The target is ferrous iron transporter B from Enterobacterales, and the sequence used here may represent only one domain.

Target sequence: MKRFNQAALAMALLFSSASALAYDGTVNFNGEIIDNTCIISLGNGSNSLVVPMGSVNKSSFTGTGSIASTTQFALVMTNCPAVNASVKFDGPTYEGDQNVLALNPGAGVATGVGIQLYDKDMAALPLFTASNPYQLKEGEDNIMRFYASYIAMAGSVTAGPANAVATFTVNYN

The binding site combines loop residues between Ser41 and Pro52 with a strand surface bearing Gln72 to Val76, Ile143 and Arg145. Nonpolar side chains lie among polar ones, with charged Lys120 and Asp141 in adjoining loops.

The binder is an 82-residue minibinder that starts as: MEPPEIKSVTFKDDDGRYFYFYAKKEGDIIKAKMYVEKDEKALKSKELELKDGYAEFEVEGKKYRLDISIEGEEVEAELEEL

Co-folded model of the target and the binder:
Amino acid sequence: MKRFNQAALAMALLFSSASALAYDGTVNFNGEIIDNTCIISLGNGSNSLVVPMGSVNKSSFTGTGSIASTTQFALVMTNCPAVNASVKFDGPTYEGDQNVLALNPGAGVATGVGIQLYDKDMAALPLFTASNPYQLKEGEDNIMRFYASYIAMAGSVTAGPANAVATFTVNYN
Amino acid sequence: MEPPEIKSVTFKDDDGRYFYFYAKKEGDIIKAKMYVEKDEKALKSKELELKDGYAEFEVEGKKYRLDISIEGEEVEAELEEL
Repeated sequence: MKRFNQAALAMALLFSSASALAYDGTVNFNGEIIDNTCIISLGNGSNSLVVPMGSVNKSSFTGTGSIASTTQFALVMTNCPAVNASVKFDGPTYEGDQNVLALNPGAGVATGVGIQLYDKDMAALPLFTASNPYQLKEGEDNIMRFYASYIAMAGSVTAGPANAVATFTVNYN
Repeated sequence: MEPPEIKSVTFKDDDGRYFYFYAKKEGDIIKAKMYVEKDEKALKSKELELKDGYAEFEVEGKKYRLDISIEGEEVEAELEEL
């Protein structure tokens, strides 16, 4: 006559370790606070520059999406560590389009046009978006090239002043 | 009636050198900081004083003349290899 072992029934009541979770998931924010950053040396230590876009004939615009007056500019940084950096440009958007910087408002200002920014490889760089990384070099000037173009945002563009302002932030990684 | 600002003017020569000039007017003299790069490598930087609206300089054995005029918000610039 065989007797059943009661100890096996007691082991069937073991619970997995239970965590009382008051949430559905986790978001990890990873980053670093660094002690050393580059010096922005635009001219005599200024962090503000003017990029002349020239005069553009409105006939250069051949419809929505056409561009004119593609102009190079650069941000120069010195005393950099050997780390990656990216640049984010911020400013007013053309009718909510984050790809296009709006012109400064005013009487007689050109209409149907804004400014599109590009990285050193002519890849479109939307506002509020970090650029592709630039690998900074220690012991030399670091020249970050960008481009700006006027871009038609309507079927017709009106003549007038076409100035705009963006701010920039350098992110180190 | 804006305050004085740094004016950015850029040129590229036939050999692929990019010249970046950051210029401002101080009294009767234009001062410009120059940076030169090629293939994403910094080649030279120099402070220039443009008396009578021009300066001459040398990069990698080549001579250049920079002309800049600043009239209010208008900037006119030319870079010539001598």

Its first strand forms backbone hydrogen bonds with target Val50 through Ile6 and Ser8, while tyrosines on its second and third strands lie against the target's strands. All structures and outcomes described here are computed predictions, and none has been measured. Each variant is made from, and compared with, the current lead, initially this starting design.

Q: What happens when the binder receives S8T, K24I and E37Q?

A: The variant ranks lower, so the starting design stays. Binder Thr8 adds a contact with target Val51, but Ile24 loses the lysine's contact with target Asn44. On the third strand, Gln37 hydrogen-bonds to target Arg145 and the backbone of Ile143, whereas glutamate forms a salt bridge with Arg145. Losing that charge pairing may be costly, though the mutations are not tested separately.

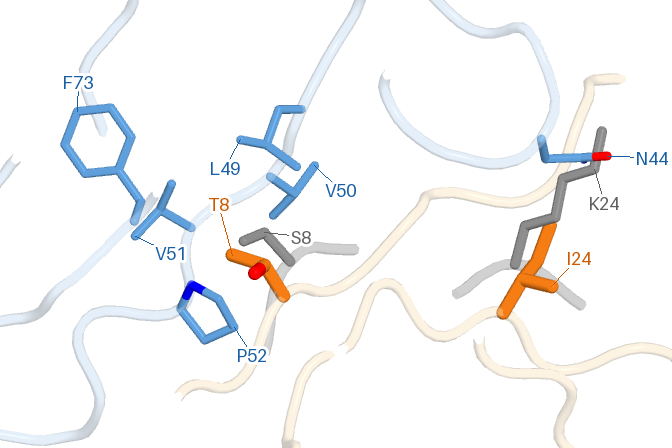
S8T and K24I, with old side chains in gray, new ones in orange, and target residues including Asn44, Leu49 and Val51 in blue. These views use one predicted model apiece and draw its polar contacts as dashes; only those that persist from model to model count as bonds in the text.

Q: How does the combination E5K, Y20I, E26I and V75T fare?

A: It ranks about the same and is not kept. Binder Lys5 still meets target Val50, Thr75 still meets target Pro52, and position 26 has no lasting contact either way. On the second strand, Ile20 rests against target Ala74 and Ile143 as tyrosine does, suggesting that a branched nonpolar side chain can cover this patch too.

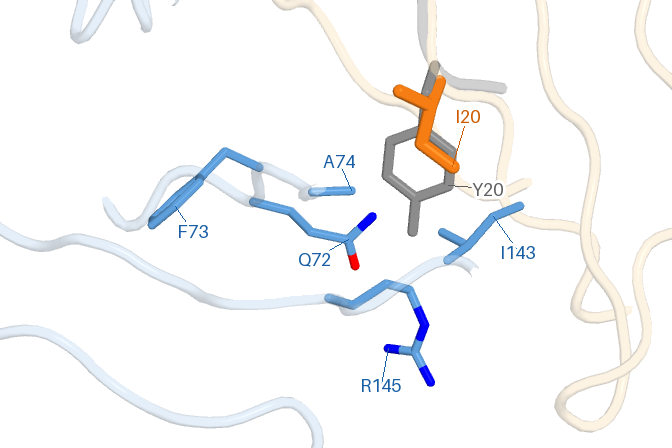
Y20I beside target Gln72, Ala74, Ile143 and Arg145.

Q: What does K24Y do on its own?

A: This mutation is predicted to strengthen binding, and the variant becomes the current lead. Both lysine and tyrosine at this second-strand position touch target Asn44. Elsewhere, binder Pro3 and Ile6 now reach target Ser46, and binder Tyr20 hydrogen-bonds to target Gln72. A broad, rigid ring may support the target's loop better than a flexible lysine, helping the surrounding interface settle.

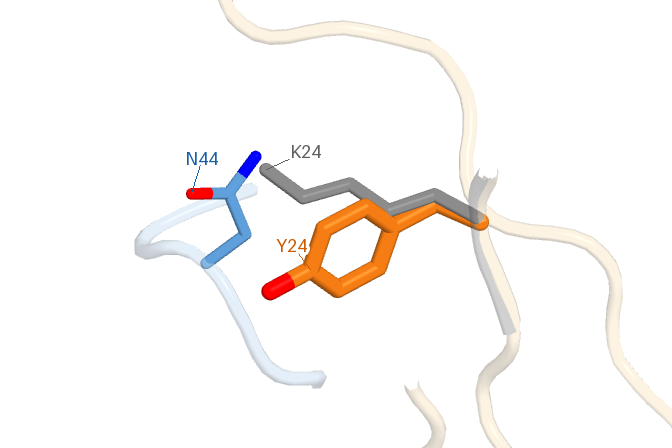
K24Y next to target Asn44.

Q: What follows from E37H, E40Y and K41Q?

A: The variant ranks far lower and is discarded. The model cannot place it reliably on the target, so only the old contacts offer clues. In the current lead, binder Glu37 forms a salt bridge with target Arg145, while binder Glu40 forms one with target Lys120 and has a backbone hydrogen bond to Lys137. Binder Lys41 only grazes Lys137. Removing both acids opposite a positively charged patch is a plausible cause.

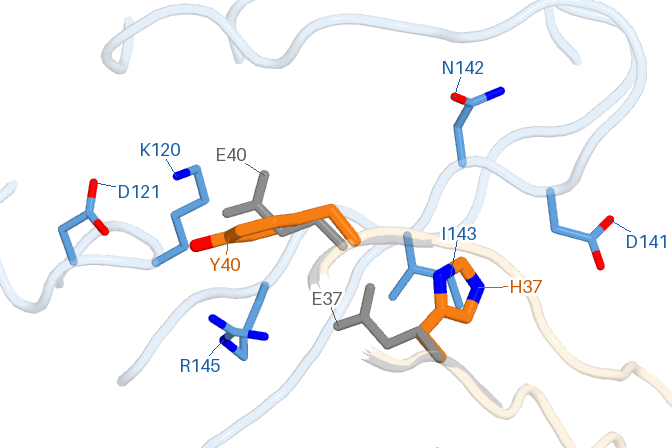
E40Y and E37H laid onto the earlier design's pose, near target Lys120, Ile143 and Arg145.

Q: How do K7Y, S8A and Y18F affect the design?

A: Together they rank higher, and all three pass into the current lead. On the first strand, Tyr7 lies against target Val50 as lysine does, and Ala8 keeps the backbone hydrogen bond to Val50 while gaining contact with target Leu49. Binder Phe18 retains target Gln72 but loses Arg145. Binder Ile6 shifts from target Leu49 to Leu42, and binder Pro3 leaves target Ser46. A ring and a methyl group may suit the nonpolar Val50 and Leu49, but no single mutation can take the credit.

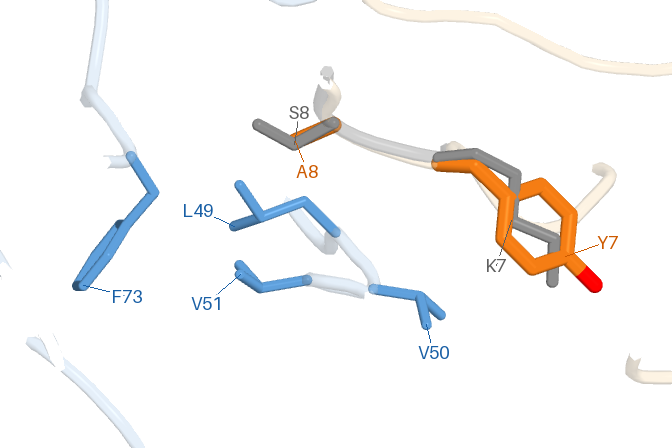
S8A and K7Y with target Leu49, Val50, Val51 and Phe73.

Q: What is the effect of K33R alone?

A: Predicted binding is essentially unchanged, and the current lead keeps its lysine. Either side chain at this third-strand position touches target Gly43, as might be expected when one long, positive residue replaces another.

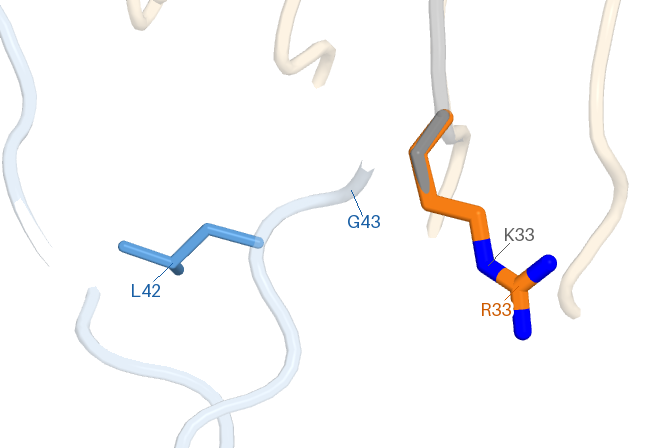
K33R beside target Leu42 and Gly43.

Q: What comes of combining E5M, Y7W, A8F and F18Y?

A: These mutations are predicted to weaken binding and are dropped. Binder Met5 and Trp7 stay against target Val50, and Phe8 extends beyond target Leu49 to Phe73 and Ala74. However, binder Tyr18 only brushes target Gln72 and Arg145, and binder Thr10 no longer nestles against Gln72. The large ring at position 8 may disturb the fit nearby even as it adds contacts, though its effect is not isolated.

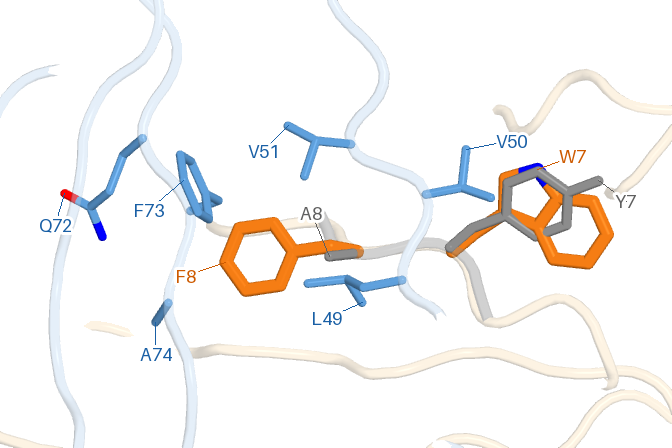
A8F and Y7W near target Leu49, Val50, Phe73 and Ala74.

Q: Where does a variant with I6M, Y24H, A42S and S45Y rank?

A: It ranks far lower, leaving the current lead in place. Binder Met6 keeps target Leu42 but loses isoleucine's contacts with Asn44 and Ser46, although binder His24 adds a hydrogen bond to Asn44. On the fourth strand, Ser42 and Tyr45 both lose target Asp141, which Ala42 touches and Ser45 hydrogen-bonds to in the current lead. A short hydroxyl side chain at 45 may meet that acid where a long one cannot. Losses in separate parts of the site could together explain the large drop.

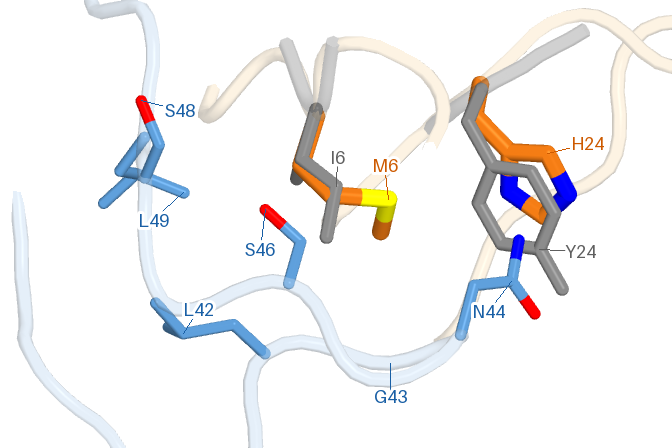
I6M and Y24H by target loop residues including Leu42, Asn44 and Ser46.

Q: What about P4E, Y7Q, A8S and T10V?

A: The ranking hardly moves, and none is carried forward. Binder position 4 remains at the fringe of target Asn44, and Gln7 still meets target Val50. Binder Ser8 loses target Leu49, while Val10 touches target Gln72 without threonine's hydrogen bond to its backbone. Binder Ile6 and Tyr22 both pick up Leu49, which may offset these losses.

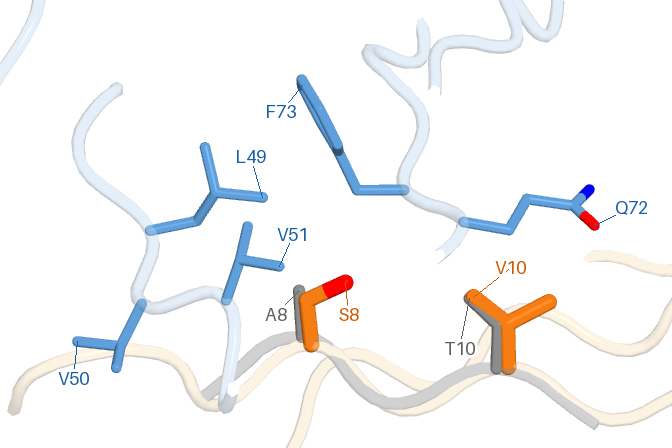
A8S and T10V with target Leu49, Val50 and Gln72.

Q: How does K33R behave alongside K46L and E73D?

A: This variant is about level with the current lead, which stays. Binder Arg33 only skims target Leu42 and Gly43. Positions 46, on the fourth strand, and 73, in a loop, make no persistent target contact before or after mutation, consistent with the lack of effect.

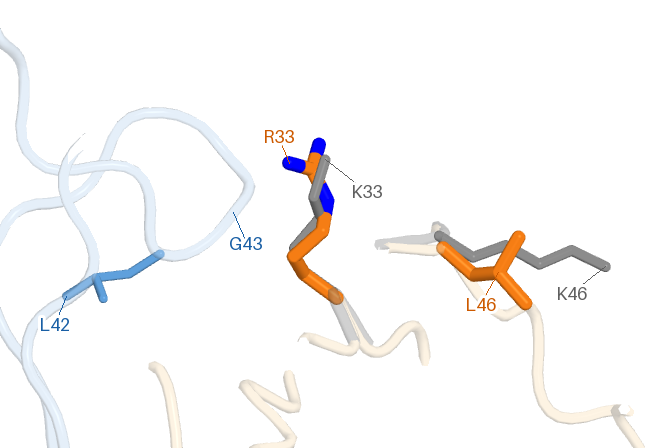
K33R and K46L, shown with target Leu42 and Gly43.

Q: What results from I6F, F18Y, Y22I and Y24N?

A: Binding is predicted to weaken greatly, and the variant is set aside. In the current lead, binder Tyr22 spans target Leu42 and Val76 and hydrogen-bonds to the backbone of Ala74. The shorter Ile22 has no hydroxyl and makes only glancing contacts. Binder Asn24 loses target Asn44, and Phe6 trades target Leu42 for Gly43. Binder Tyr18 gains a hydrogen bond to target Arg145, but removing the rings at 22 and 24 probably outweighs it.

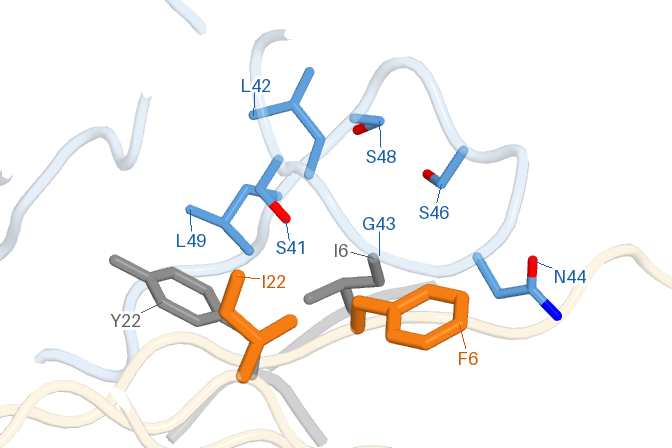
I6F and Y22I near target Leu42, Gly43, Asn44 and Leu49.

Q: What does the single mutation I6T do?

A: It leaves the ranking about where it is, and Ile6 is retained. Threonine gives up isoleucine's close fit against target Leu42, Asn44 and Ser46, but hydrogen-bonds to Asn44 and preserves the backbone pairing with target Val50. This partly polar loop seems to accept a hydrogen bond in exchange for nonpolar contact.

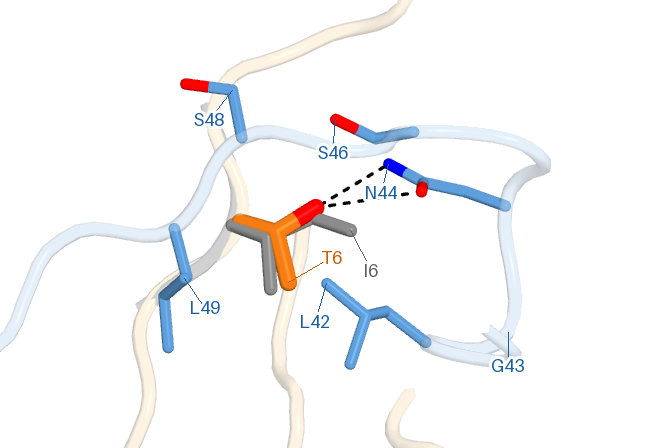
I6T beside target Leu42, Asn44 and Ser46.

Q: How does the design respond to A8T, Y22F, Y24H and Y35T?

A: It ranks lower, so these mutations are not adopted. Binder Phe22 keeps target Leu42 and Val76 and adds Leu49, but cannot hydrogen-bond to the backbone of Ala74. Binder Thr35 still meets target Val76 and Ile143, yet loses Asp141 and the hydrogen bond to the Ser41 backbone. Binder His24 stays against target Asn44, and Thr8 adds target Val51. The lost tyrosine hydrogen bonds are a reasonable explanation, although the changes at 8 and 24 may contribute.

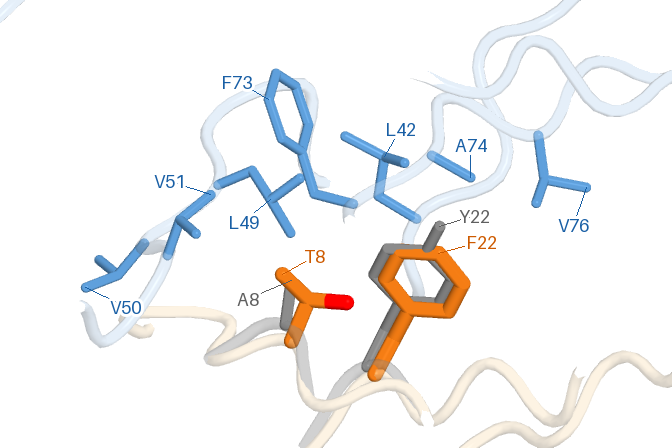
Y22F and A8T with target Leu42, Leu49, Val51, Ala74 and Val76.

Q: What happens with A8R alone?

A: The variant ranks far lower, and alanine stays. No dependable bound arrangement emerges, so the arginine's contacts are unknown. Binder Ala8 sits against target Leu49 while its backbone pairs with Val50. A long, charged side chain probably fits poorly in this close, nonpolar space and may disrupt the pairing.

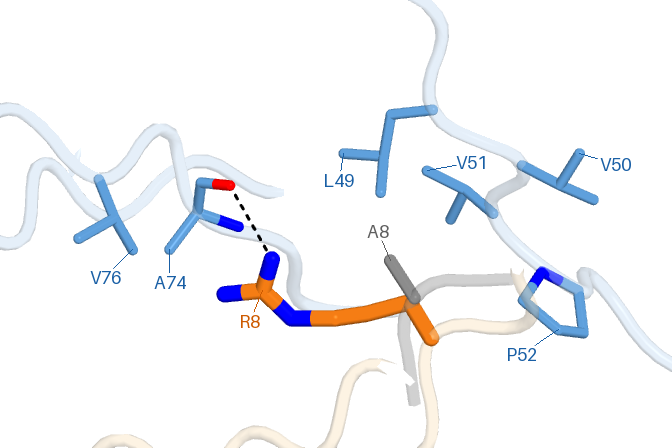
A8R among target residues including Leu49, Val50, Val51 and Ala74.

Q: What do F11L, K12E, K33R and E40M do together?

A: They are predicted to strengthen binding, and this variant becomes the current lead. In a binder loop, Met40 gives up glutamate's salt bridge with target Lys120 and the backbone hydrogen bond to Lys137. It lies instead against target Lys120 and Arg145, whose hydrocarbon stems may suit methionine. Binder Arg33 reaches target Leu42 as well as Gly43, and binder Tyr20 gains a hydrogen bond to Arg145. Since K33R alone changes little and positions 11 and 12 make no lasting target contact, E40M is a plausible contributor, but the gain can only be assigned to the group.

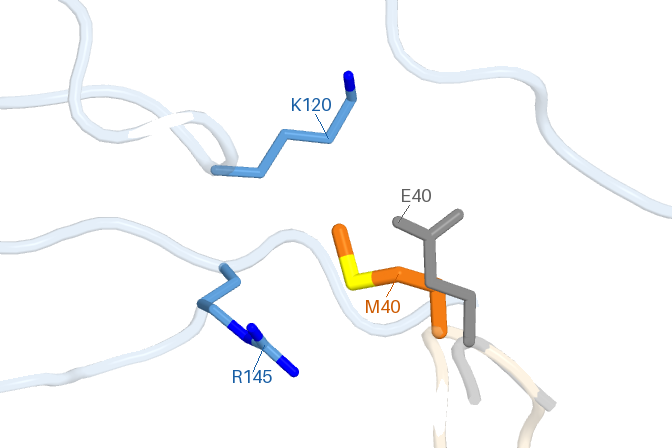
E40M beside target Lys120 and Arg145.

This last variant is the best overall and ranks far higher than the starting design, with a confidently predicted interface. It carries K7Y, S8A, F11L, K12E, Y18F, K24Y, K33R and E40M.

Final sequence: MEPPEIYAVTLEDDDGRFFYFYAYKEGDIIKARMYVEKDMKALKSKELELKDGYAEFEVEGKKYRLDISIEGEEVEAELEEL

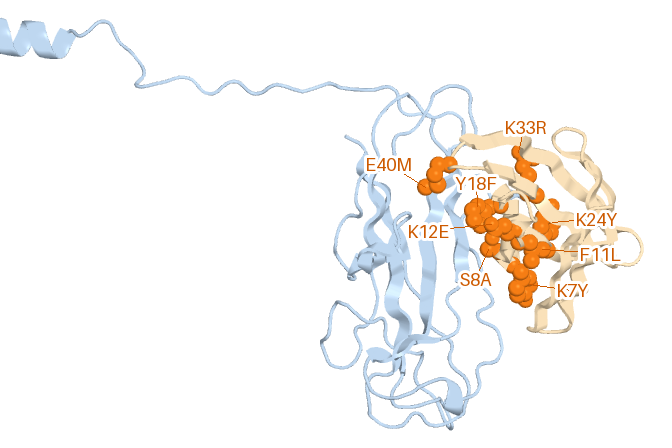
The whole final complex, with the target in pale blue, the binder in pale orange and side chains that differ from the start as orange spheres.

Against this target, the predictions favor a binder whose first strand pairs with target Val50 through the backbone at positions 6 and 8. Position 8 does best with a small side chain, alanine or serine, while position 6 accepts isoleucine or threonine. Binder Tyr24 against target Asn44 is the one gain traced to a single mutation. Evidence from combined mutations supports keeping binder Tyr22 and Tyr35, whose rings cover the nonpolar surface around target Val76 and whose hydroxyls reach the target's backbone.

At the charged end of the site, the favored design has Glu37 opposite target Arg145, small Ala42 and Ser45 beside target Asp141, and Met40 along target Lys120, where a salt bridge appears dispensable. The clearest thing to avoid is arginine at binder position 8. With less certainty, the predictions also disfavor other enlargements there, replacing the tyrosines at 22, 24 and 35, removing the charge at 37, and giving up the contacts with target Asp141.